Side-chain swaps in a minibinder against a bacterial metallopeptidase family protein

Target, a bacterial metallopeptidase family protein: MNRTLFEQLITHALARLPDTFRAALDNVEIVVEREPHPALLRRMGLRPDETLLGLYEGIPLPERGHGYTFAPPDIITLFQGPIEREAHGDPDAIAQLVEDVLLHELAHYFGFDEEQIRQIEAERDRQRQQHNQGGSA

Starting binder: MSSFEERMEAFLEKVESLVERGAGEEDIEEALEEAFEFFREFVRESSLLGREEREGLAELFRDILFRLFIRLYGRFKERR

Backbone model:
Amino acid sequence: MNRTLFEQLITHALARLPDTFRAALDNVEIVVEREPHPALLRRMGLRPDETLLGLYEGIPLPERGHGYTFAPPDIITLFQGPIEREAHGDPDAIAQLVEDVLLHELAHYFGFDEEQIRQIEAERDRQRQQHNQGGSA
Amino acid sequence: MSSFEERMEAFLEKVESLVERGAGEEDIEEALEEAFEFFREFVRESSLLGREEREGLAELFRDILFRLFIRLYGRFKERR
Repeated sequence: MNRTLFEQLITHALARLPDTFRAALDNVEIVVEREPHPALLRRMGLRPDETLLGLYEGIPLPERGHGYTFAPPDIITLFQGPIEREAHGDPDAIAQLVEDVLLHELAHYFGFDEEQIRQIEAERDRQRQQHNQGGSA
Repeated sequence: MSSFEERMEAFLEKVESLVERGAGEEDIEEALEEAFEFFREFVRESSLLGREEREGLAELFRDILFRLFIRLYGRFKERR
């Protein structure tokens, strides 16, 4: 899809966040790039045939101190090419994956560790499965 | 330190009670707003605290956020 339509998916995902989470975003910039640069992949220890869907770079919220006032913005990057390929170009799958990637990077911003993120994602998966199965059981 | 820490511990007990009794989404969101108010106060106070105290309070804040966040993480606002 074109860049503008992809960026609208991000805007919609942010608008769907609980108001308190969205209000807690401070000094954070969300950007879109077509592809992760090969130098980034090498820095992350990824092989040339591996990729990234998203990336959080910054100082997580609980780790900020009084000197943070002069820090550059935290950056959440979504990689449009990898996301579209993972979704096989399906617009509904792209929209869902944008939301999932954004939440994953926001969990890093909130300072959650890998075990906490795993538990949050598992709970989200359970809730989606229950919702999809009709709810009477 | 002792006043702020006491208030934060009392807030954690409130959060645990909300979670234990299955409080609704609106109550959980109100608790999140209160948690971020504590966080903003923590940032203001952090220059007055020793490293061990800051780390302990940051852990407490993270635990509070986690308990509240996991209740809402999979629940984006409904589509219009």

All structures and effects reported here were predicted by computer, and none was measured.

1. From what the model said, threonine in place of Ala58, alanine in place of Arg71 and lysine in place of Arg75 likely left binding unchanged. Thr58 rested against target Pro62, which alanine had only grazed. Binder position 71 had no lasting contact either way, and 75 stayed at the fringe near target Gln127. The starting design remained the running best.

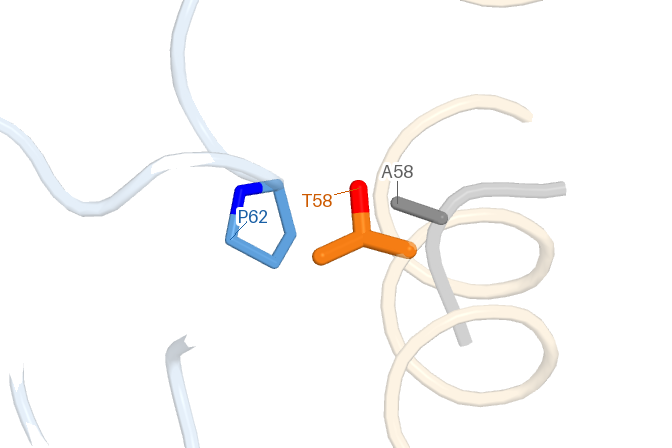
Threonine in place of Ala58 beside target Pro62, with the old side chain gray, the new one orange and target residues blue, as in all the close-ups. Each close-up shows one of several predicted models, with close polar atoms joined by dashes; some don't hold up in repeat predictions, and the text doesn't count them.

2. As for glutamine in place of Leu32, threonine in place of Phe36 and histidine in place of Arg75, the mutant was predicted to bind more loosely. The model could no longer place it reliably. Leu32 had covered target Thr20 and Phe21, and Phe36 had met target Ala24, Leu61 and Phe110. Putting polar groups on this greasy patch was a plausible cause, though no swap was tested alone.

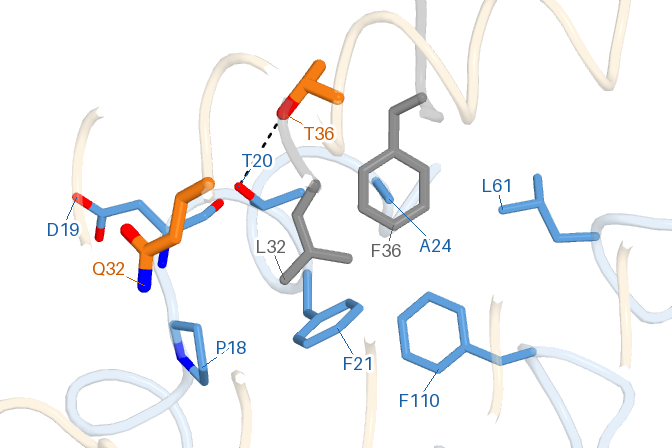
Threonine in place of Phe36 and glutamine in place of Leu32, with target Thr20, Phe21, Ala24, Leu61 and Phe110.

3. With tyrosine in place of Leu65 and histidine in place of Phe76, the hold on the target was expected to weaken. Leu65 had leaned on target Phe112, and Phe76 on target Arg16, Leu17 and Glu99. The mutant's position on the target was uncertain, so there were no new contacts to show which swap mattered. Neither was kept.

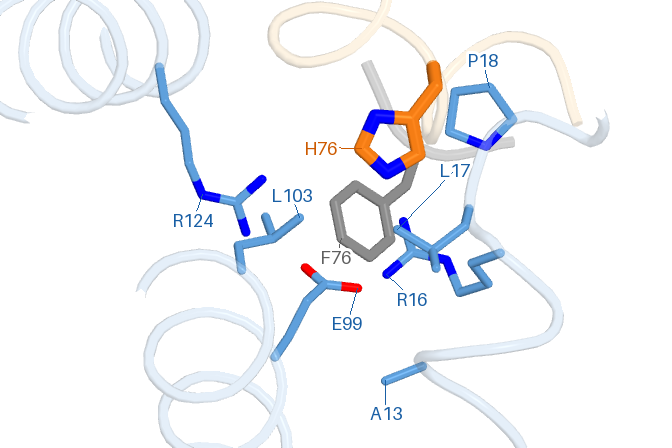
Histidine in place of Phe76 near target Arg16, Leu17 and Glu99, with the mutant laid onto the earlier design's pose.

4. Predicted binding after putting lysine in place of Arg75 remained comparable. Arginine had brushed target Pro18 and Gln127, and lysine brushed only Gln127. Trading one long, positive side chain for another at the rim apparently mattered little, and the running best stood.

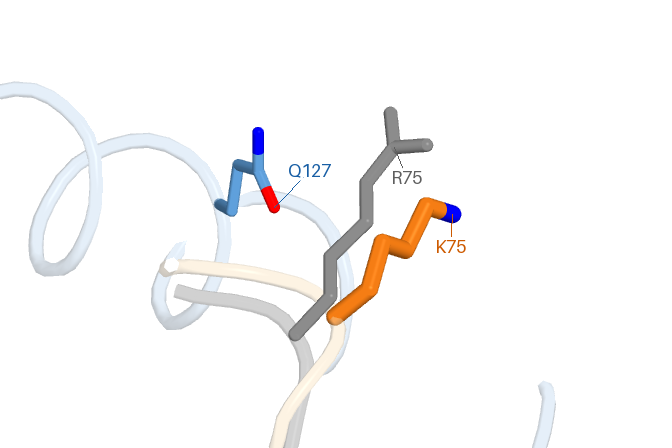
Lysine in place of Arg75 beside target Gln127.

5. Next came leucine in place of Arg62, and the computed verdict was a loss. Arginine had lain against target Gly111 and Phe112 and hydrogen-bonded to the Gly111 backbone. Leucine is shorter and its side chain cannot donate a hydrogen bond, which may be why the model found no convincing placement. This was a lone swap, so the loss belonged to this position, and Arg62 stayed.

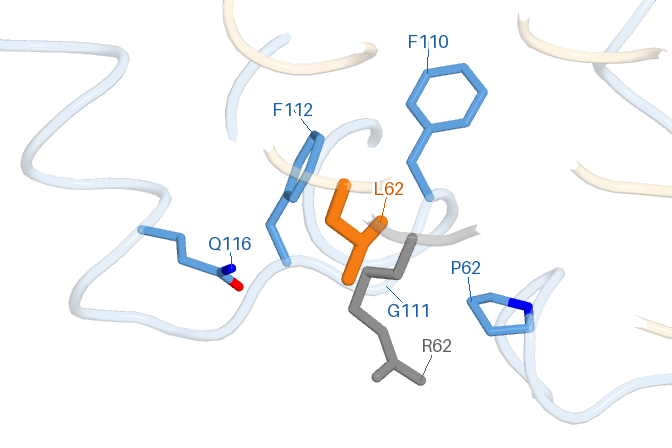
Leucine in place of Arg62, with target Pro62, Gly111 and Phe112.

6. With alanine in place of Lys77, modelled binding stayed level. Lysine had formed a salt bridge with target Asp19 but also sat near the like charge of target Arg22, so removing it may have cancelled an attraction and a repulsion together. Alanine just grazed target Arg124, and binder Ser47 lost touch with target His66. The swap was not adopted.

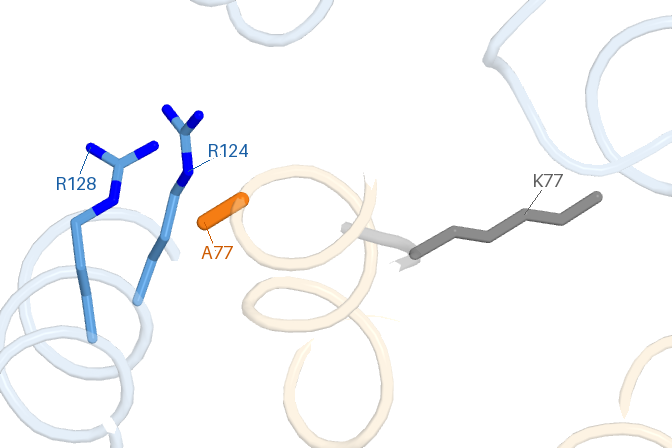
Alanine in place of Lys77 near target Arg124 and Arg128, with the old binder laid onto the new pose.

7. According to the model, tyrosine in place of Leu65 and glutamate in place of Arg79 likely diminished binding. Again the mutant could not be placed with confidence. Arg79, in a binder loop, had made no steady contact, whereas Leu65 had met target Phe112. Tyr65 was shared with mutant 3, suggesting that the bigger ring suited the starting binder poorly, although it had a companion swap both times.

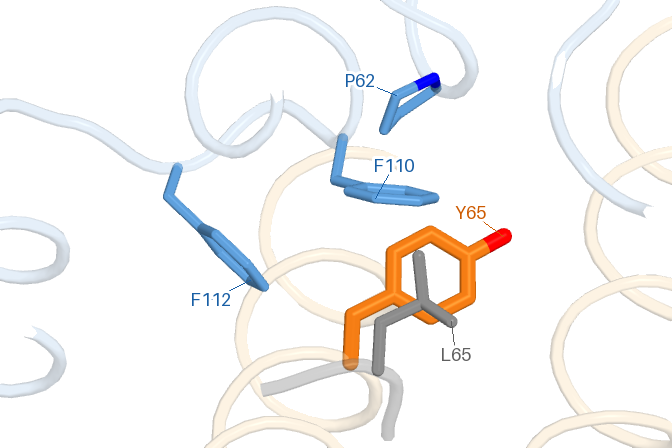
Tyrosine in place of Leu65, with target Pro62, Phe110 and Phe112.

8. As for arginine in place of Glu33, glutamine in place of Phe39 and isoleucine in place of Leu72, the mutant was predicted to bind more tightly. Binder position 33 stayed against target Thr20 despite the charge reversal. Gln39 kept target Leu61 but gave up the ring's contact with Pro62. Binder position 72 shifted from target Phe21 to Pro18, and binder Val43 picked up target Arg64. These modest changes did not single out a cause. All three swaps went into the new running best.

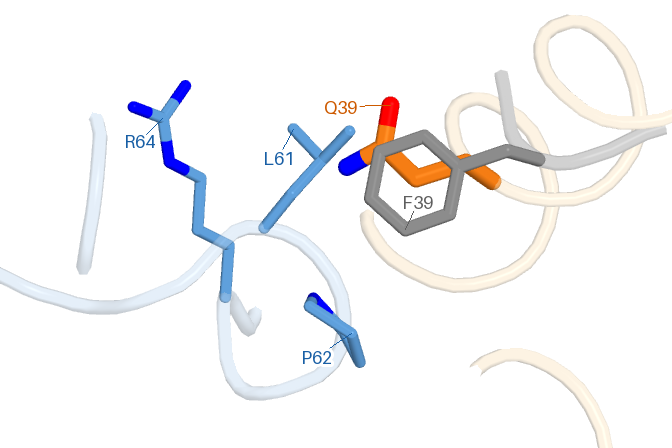
Glutamine in place of Phe39, with target Leu61, Pro62 and Arg64.

9. With glutamine in place of Arg51, serine in place of Gly74 and histidine in place of Phe76, the hold on the target was expected to strengthen. Binder position 51 made no steady contact before or after. Glycine had only skimmed target Gln127, whereas Ser74 hydrogen-bonded to it through its own backbone and met target Glu123. Phe76 had simply rested on target Arg16; histidine, whose ring carries nitrogens, hydrogen-bonded to that residue's backbone and touched target Pro18. The added polar contacts plausibly helped, and His76 was clearly acceptable here despite mutant 3. All three swaps were carried forward.

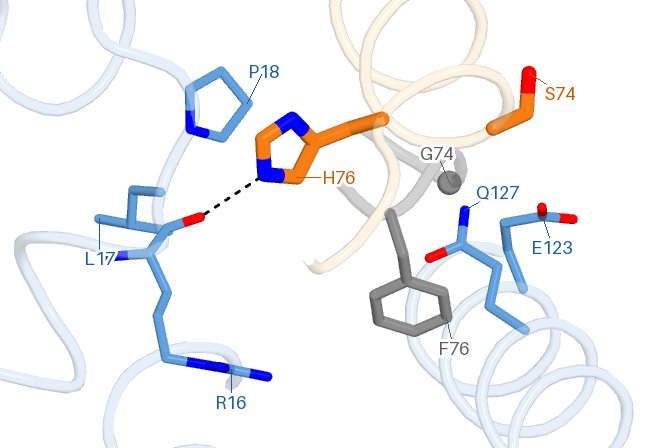
Histidine in place of Phe76 and serine in place of Gly74 near target Arg16, Pro18, Glu123 and Gln127, with the old binder laid onto the new pose.

10. Predicted binding after putting tyrosine in place of Phe36, aspartate in place of Ile72 and leucine in place of His76 deteriorated sharply. Tyr36 kept target Ala24 but exchanged Leu61 for Thr20. Asp72 sat against the same target Pro18 and Phe21 as isoleucine had, probably a costly spot for a charge that would rather be in water. Leu76 touched more of the target, including Leu17 and Leu103, but lost the hydrogen bond to the Arg16 backbone. Any of the three could have contributed, and none was kept.

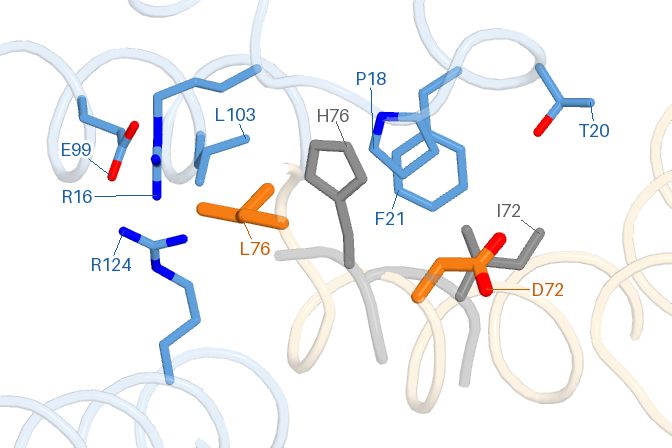
Leucine in place of His76 and aspartate in place of Ile72 near target Arg16, Pro18, Phe21 and Leu103, with the old binder laid onto the new pose.

11. Next came aspartate in place of Glu55, and the computed verdict was neutral. Neither side chain engaged the target steadily, and the negative charge was preserved, so there was little for the interface to notice. The running best was unchanged.

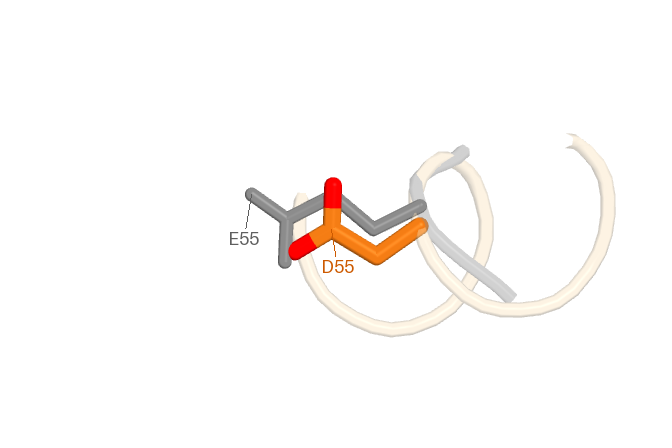
Aspartate in place of Glu55, with no target residue close enough to draw.

12. With asparagine in place of Ser47, phenylalanine in place of Ala58 and tyrosine in place of Phe69, modelled binding fell steeply. No reliable placement emerged. Phe69 had nestled among target Phe21, Phe110, Phe112 and Ile120, where an added hydroxyl might find neither room nor a partner. However, Ser47 had touched target His66 and Ala58 had skimmed target Pro62, so crowding by their larger replacements was also possible. All three swaps were dropped.

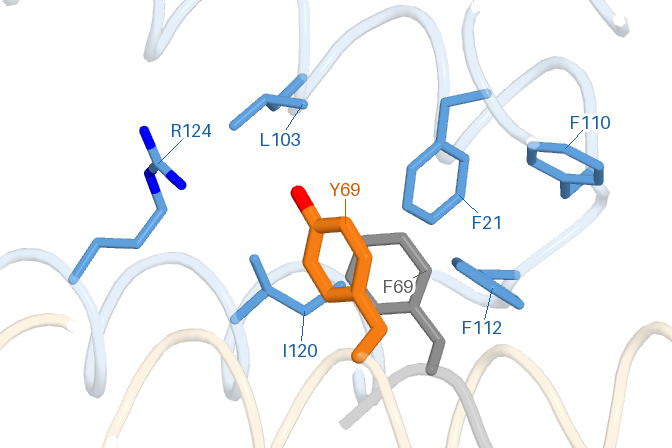
Tyrosine in place of Phe69 among target Phe21, Leu103, Phe110, Phe112 and Ile120.

13. From what the model said, tyrosine in place of Leu65 and leucine in place of Tyr73 likely enhanced binding. Leu65 had reached only target Phe112, while the tyrosine ring also spanned Leu61, Pro62 and Phe110. Leu73 gave up the old ring's contacts with target Leu103, Glu123 and Arg124, met Phe21, and kept the backbone hydrogen bond to Gln127. Binder Phe69 gained target Leu103 and Leu106. Tyr65 had featured in two losses, so its value seemed to depend on context: the smaller residue at 73, or the swaps accepted since, may have let it settle. This mutant became the running best.

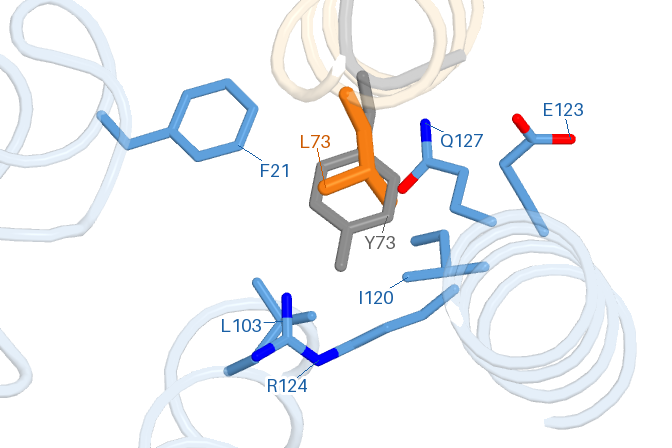
Leucine in place of Tyr73, with target Phe21, Leu103, Glu123, Arg124 and Gln127.

14. As for threonine in place of Ser46, glycine in place of Ser74 and phenylalanine in place of His76, the mutant was predicted to bind more loosely. Thr46 preserved serine's hydrogen bond to the backbone of target His66. The other two swaps undid changes from mutant 9. Gly74 lost target Glu123 and the hydrogen bond to Gln127, and Phe76 touched more residues but could not hydrogen-bond to the backbone of target Arg16. This supported a role for Ser74 and His76 without separating them, and both stayed.

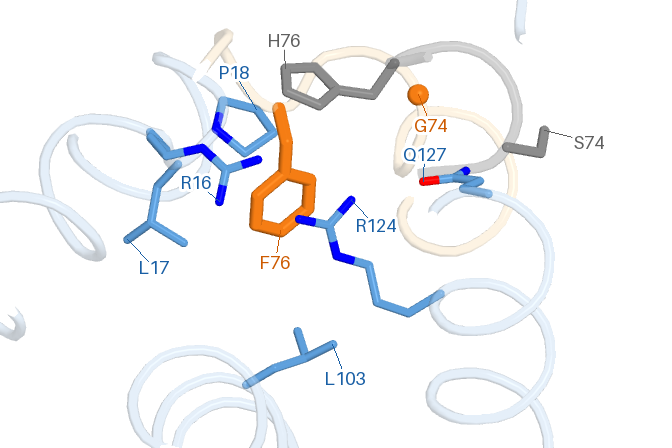
Phenylalanine in place of His76 and glycine in place of Ser74 near target Arg16, Pro18, Arg124 and Gln127, with the old binder laid onto the new pose.

15. With methionine in place of Leu32, the hold on the target was expected to strengthen. By this stage leucine was only grazing target Thr20. Methionine sat firmly against it and also reached target Phe110, presumably because its longer, flexible chain could bridge the gap while staying nonpolar. The gain belonged to this swap alone, and Met32 joined the running best.

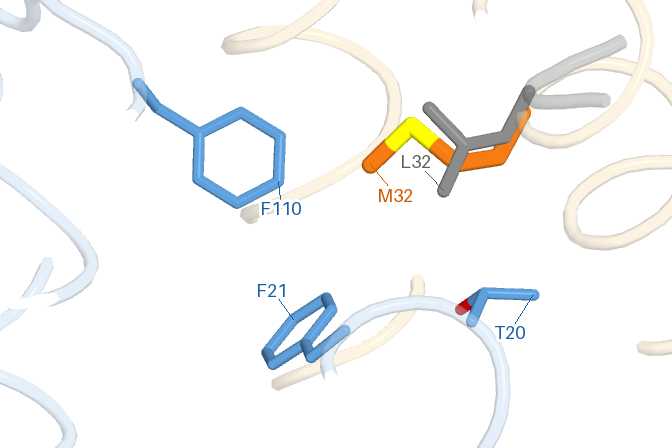
Methionine in place of Leu32, with target Thr20, Phe21 and Phe110.

16. Predicted binding after putting methionine in place of Leu18 and proline in place of Ser74 deteriorated sharply. Binder position 18 had no steady target contact in either form. Ser74 had rested on target Glu123, whereas proline only brushed target Arg16, Leu17, Glu99 and Arg124. Binder Met32 lost target Phe110, and binder His76 lost target Pro18. Proline lacks the backbone NH that a helix relies on, so distortion of the binder's third helix was the likelier cause, though it was not isolated. Both swaps were dropped.

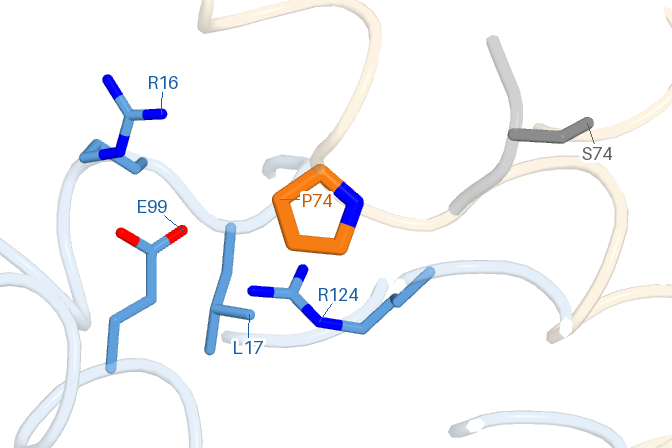
Proline in place of Ser74 near target Arg16, Leu17, Glu99 and Arg124, with the old binder laid onto the new pose.

The overall best was mutant 15, predicted to bind far better than the start, with a confidently modelled interface. It carried Met32, Arg33, Gln39, Gln51, Tyr65, Ile72, Leu73, Ser74 and His76.

Final binder: MSSFEERMEAFLEKVESLVERGAGEEDIEEAMREAFEFQREFVRESSLLGQEEREGLAELFRDIYFRLFIRILSRHKERR

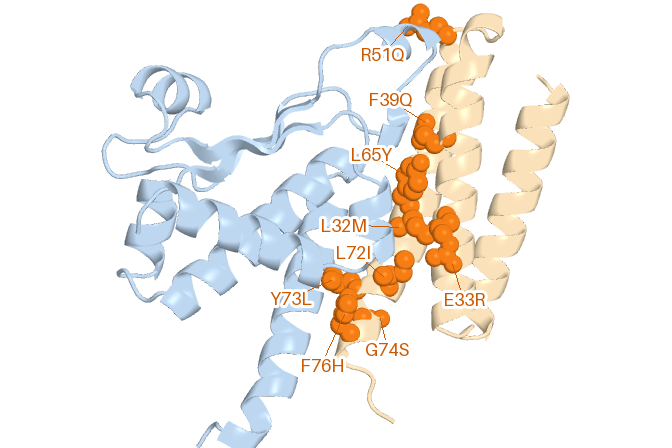
The whole final complex, with the target pale blue, the binder pale orange and the side chains that differ from the start as orange spheres.

For this target, the predictions favored a hydrophobic center supplied by the binder's second and third helices. Binder Phe66 and Phe69 covered the patch around target Phe112 and Ile120, with Phe69 also reaching Phe21, Leu103 and Phe110. Nonpolar Met32, Phe36 and Ile72 on the binder covered target Pro18, Thr20, Phe21 and Ala24. Tyrosine at binder position 65 spread across target Leu61, Pro62, Phe110 and Phe112, but was favored only in the later background, alongside Leu73.

Around that center, the predictions favored polar binder side chains: arginine at 62 by the target's Gly111 loop, glutamine at 39 and serine at 46 hydrogen-bonding to the backbone of target Leu61 and His66, serine at 74 by target Glu123, and histidine at 76 by target Pro18. The swaps tried at binder positions 55, 71, 75 and 77 could be made with little effect. The main things to avoid were leucine at 62 and, judging from combined swaps, polar or charged groups at 32, 36, 69 and 72, proline at 74, and giving up His76 for a greasier side chain merely because it touched more of the target.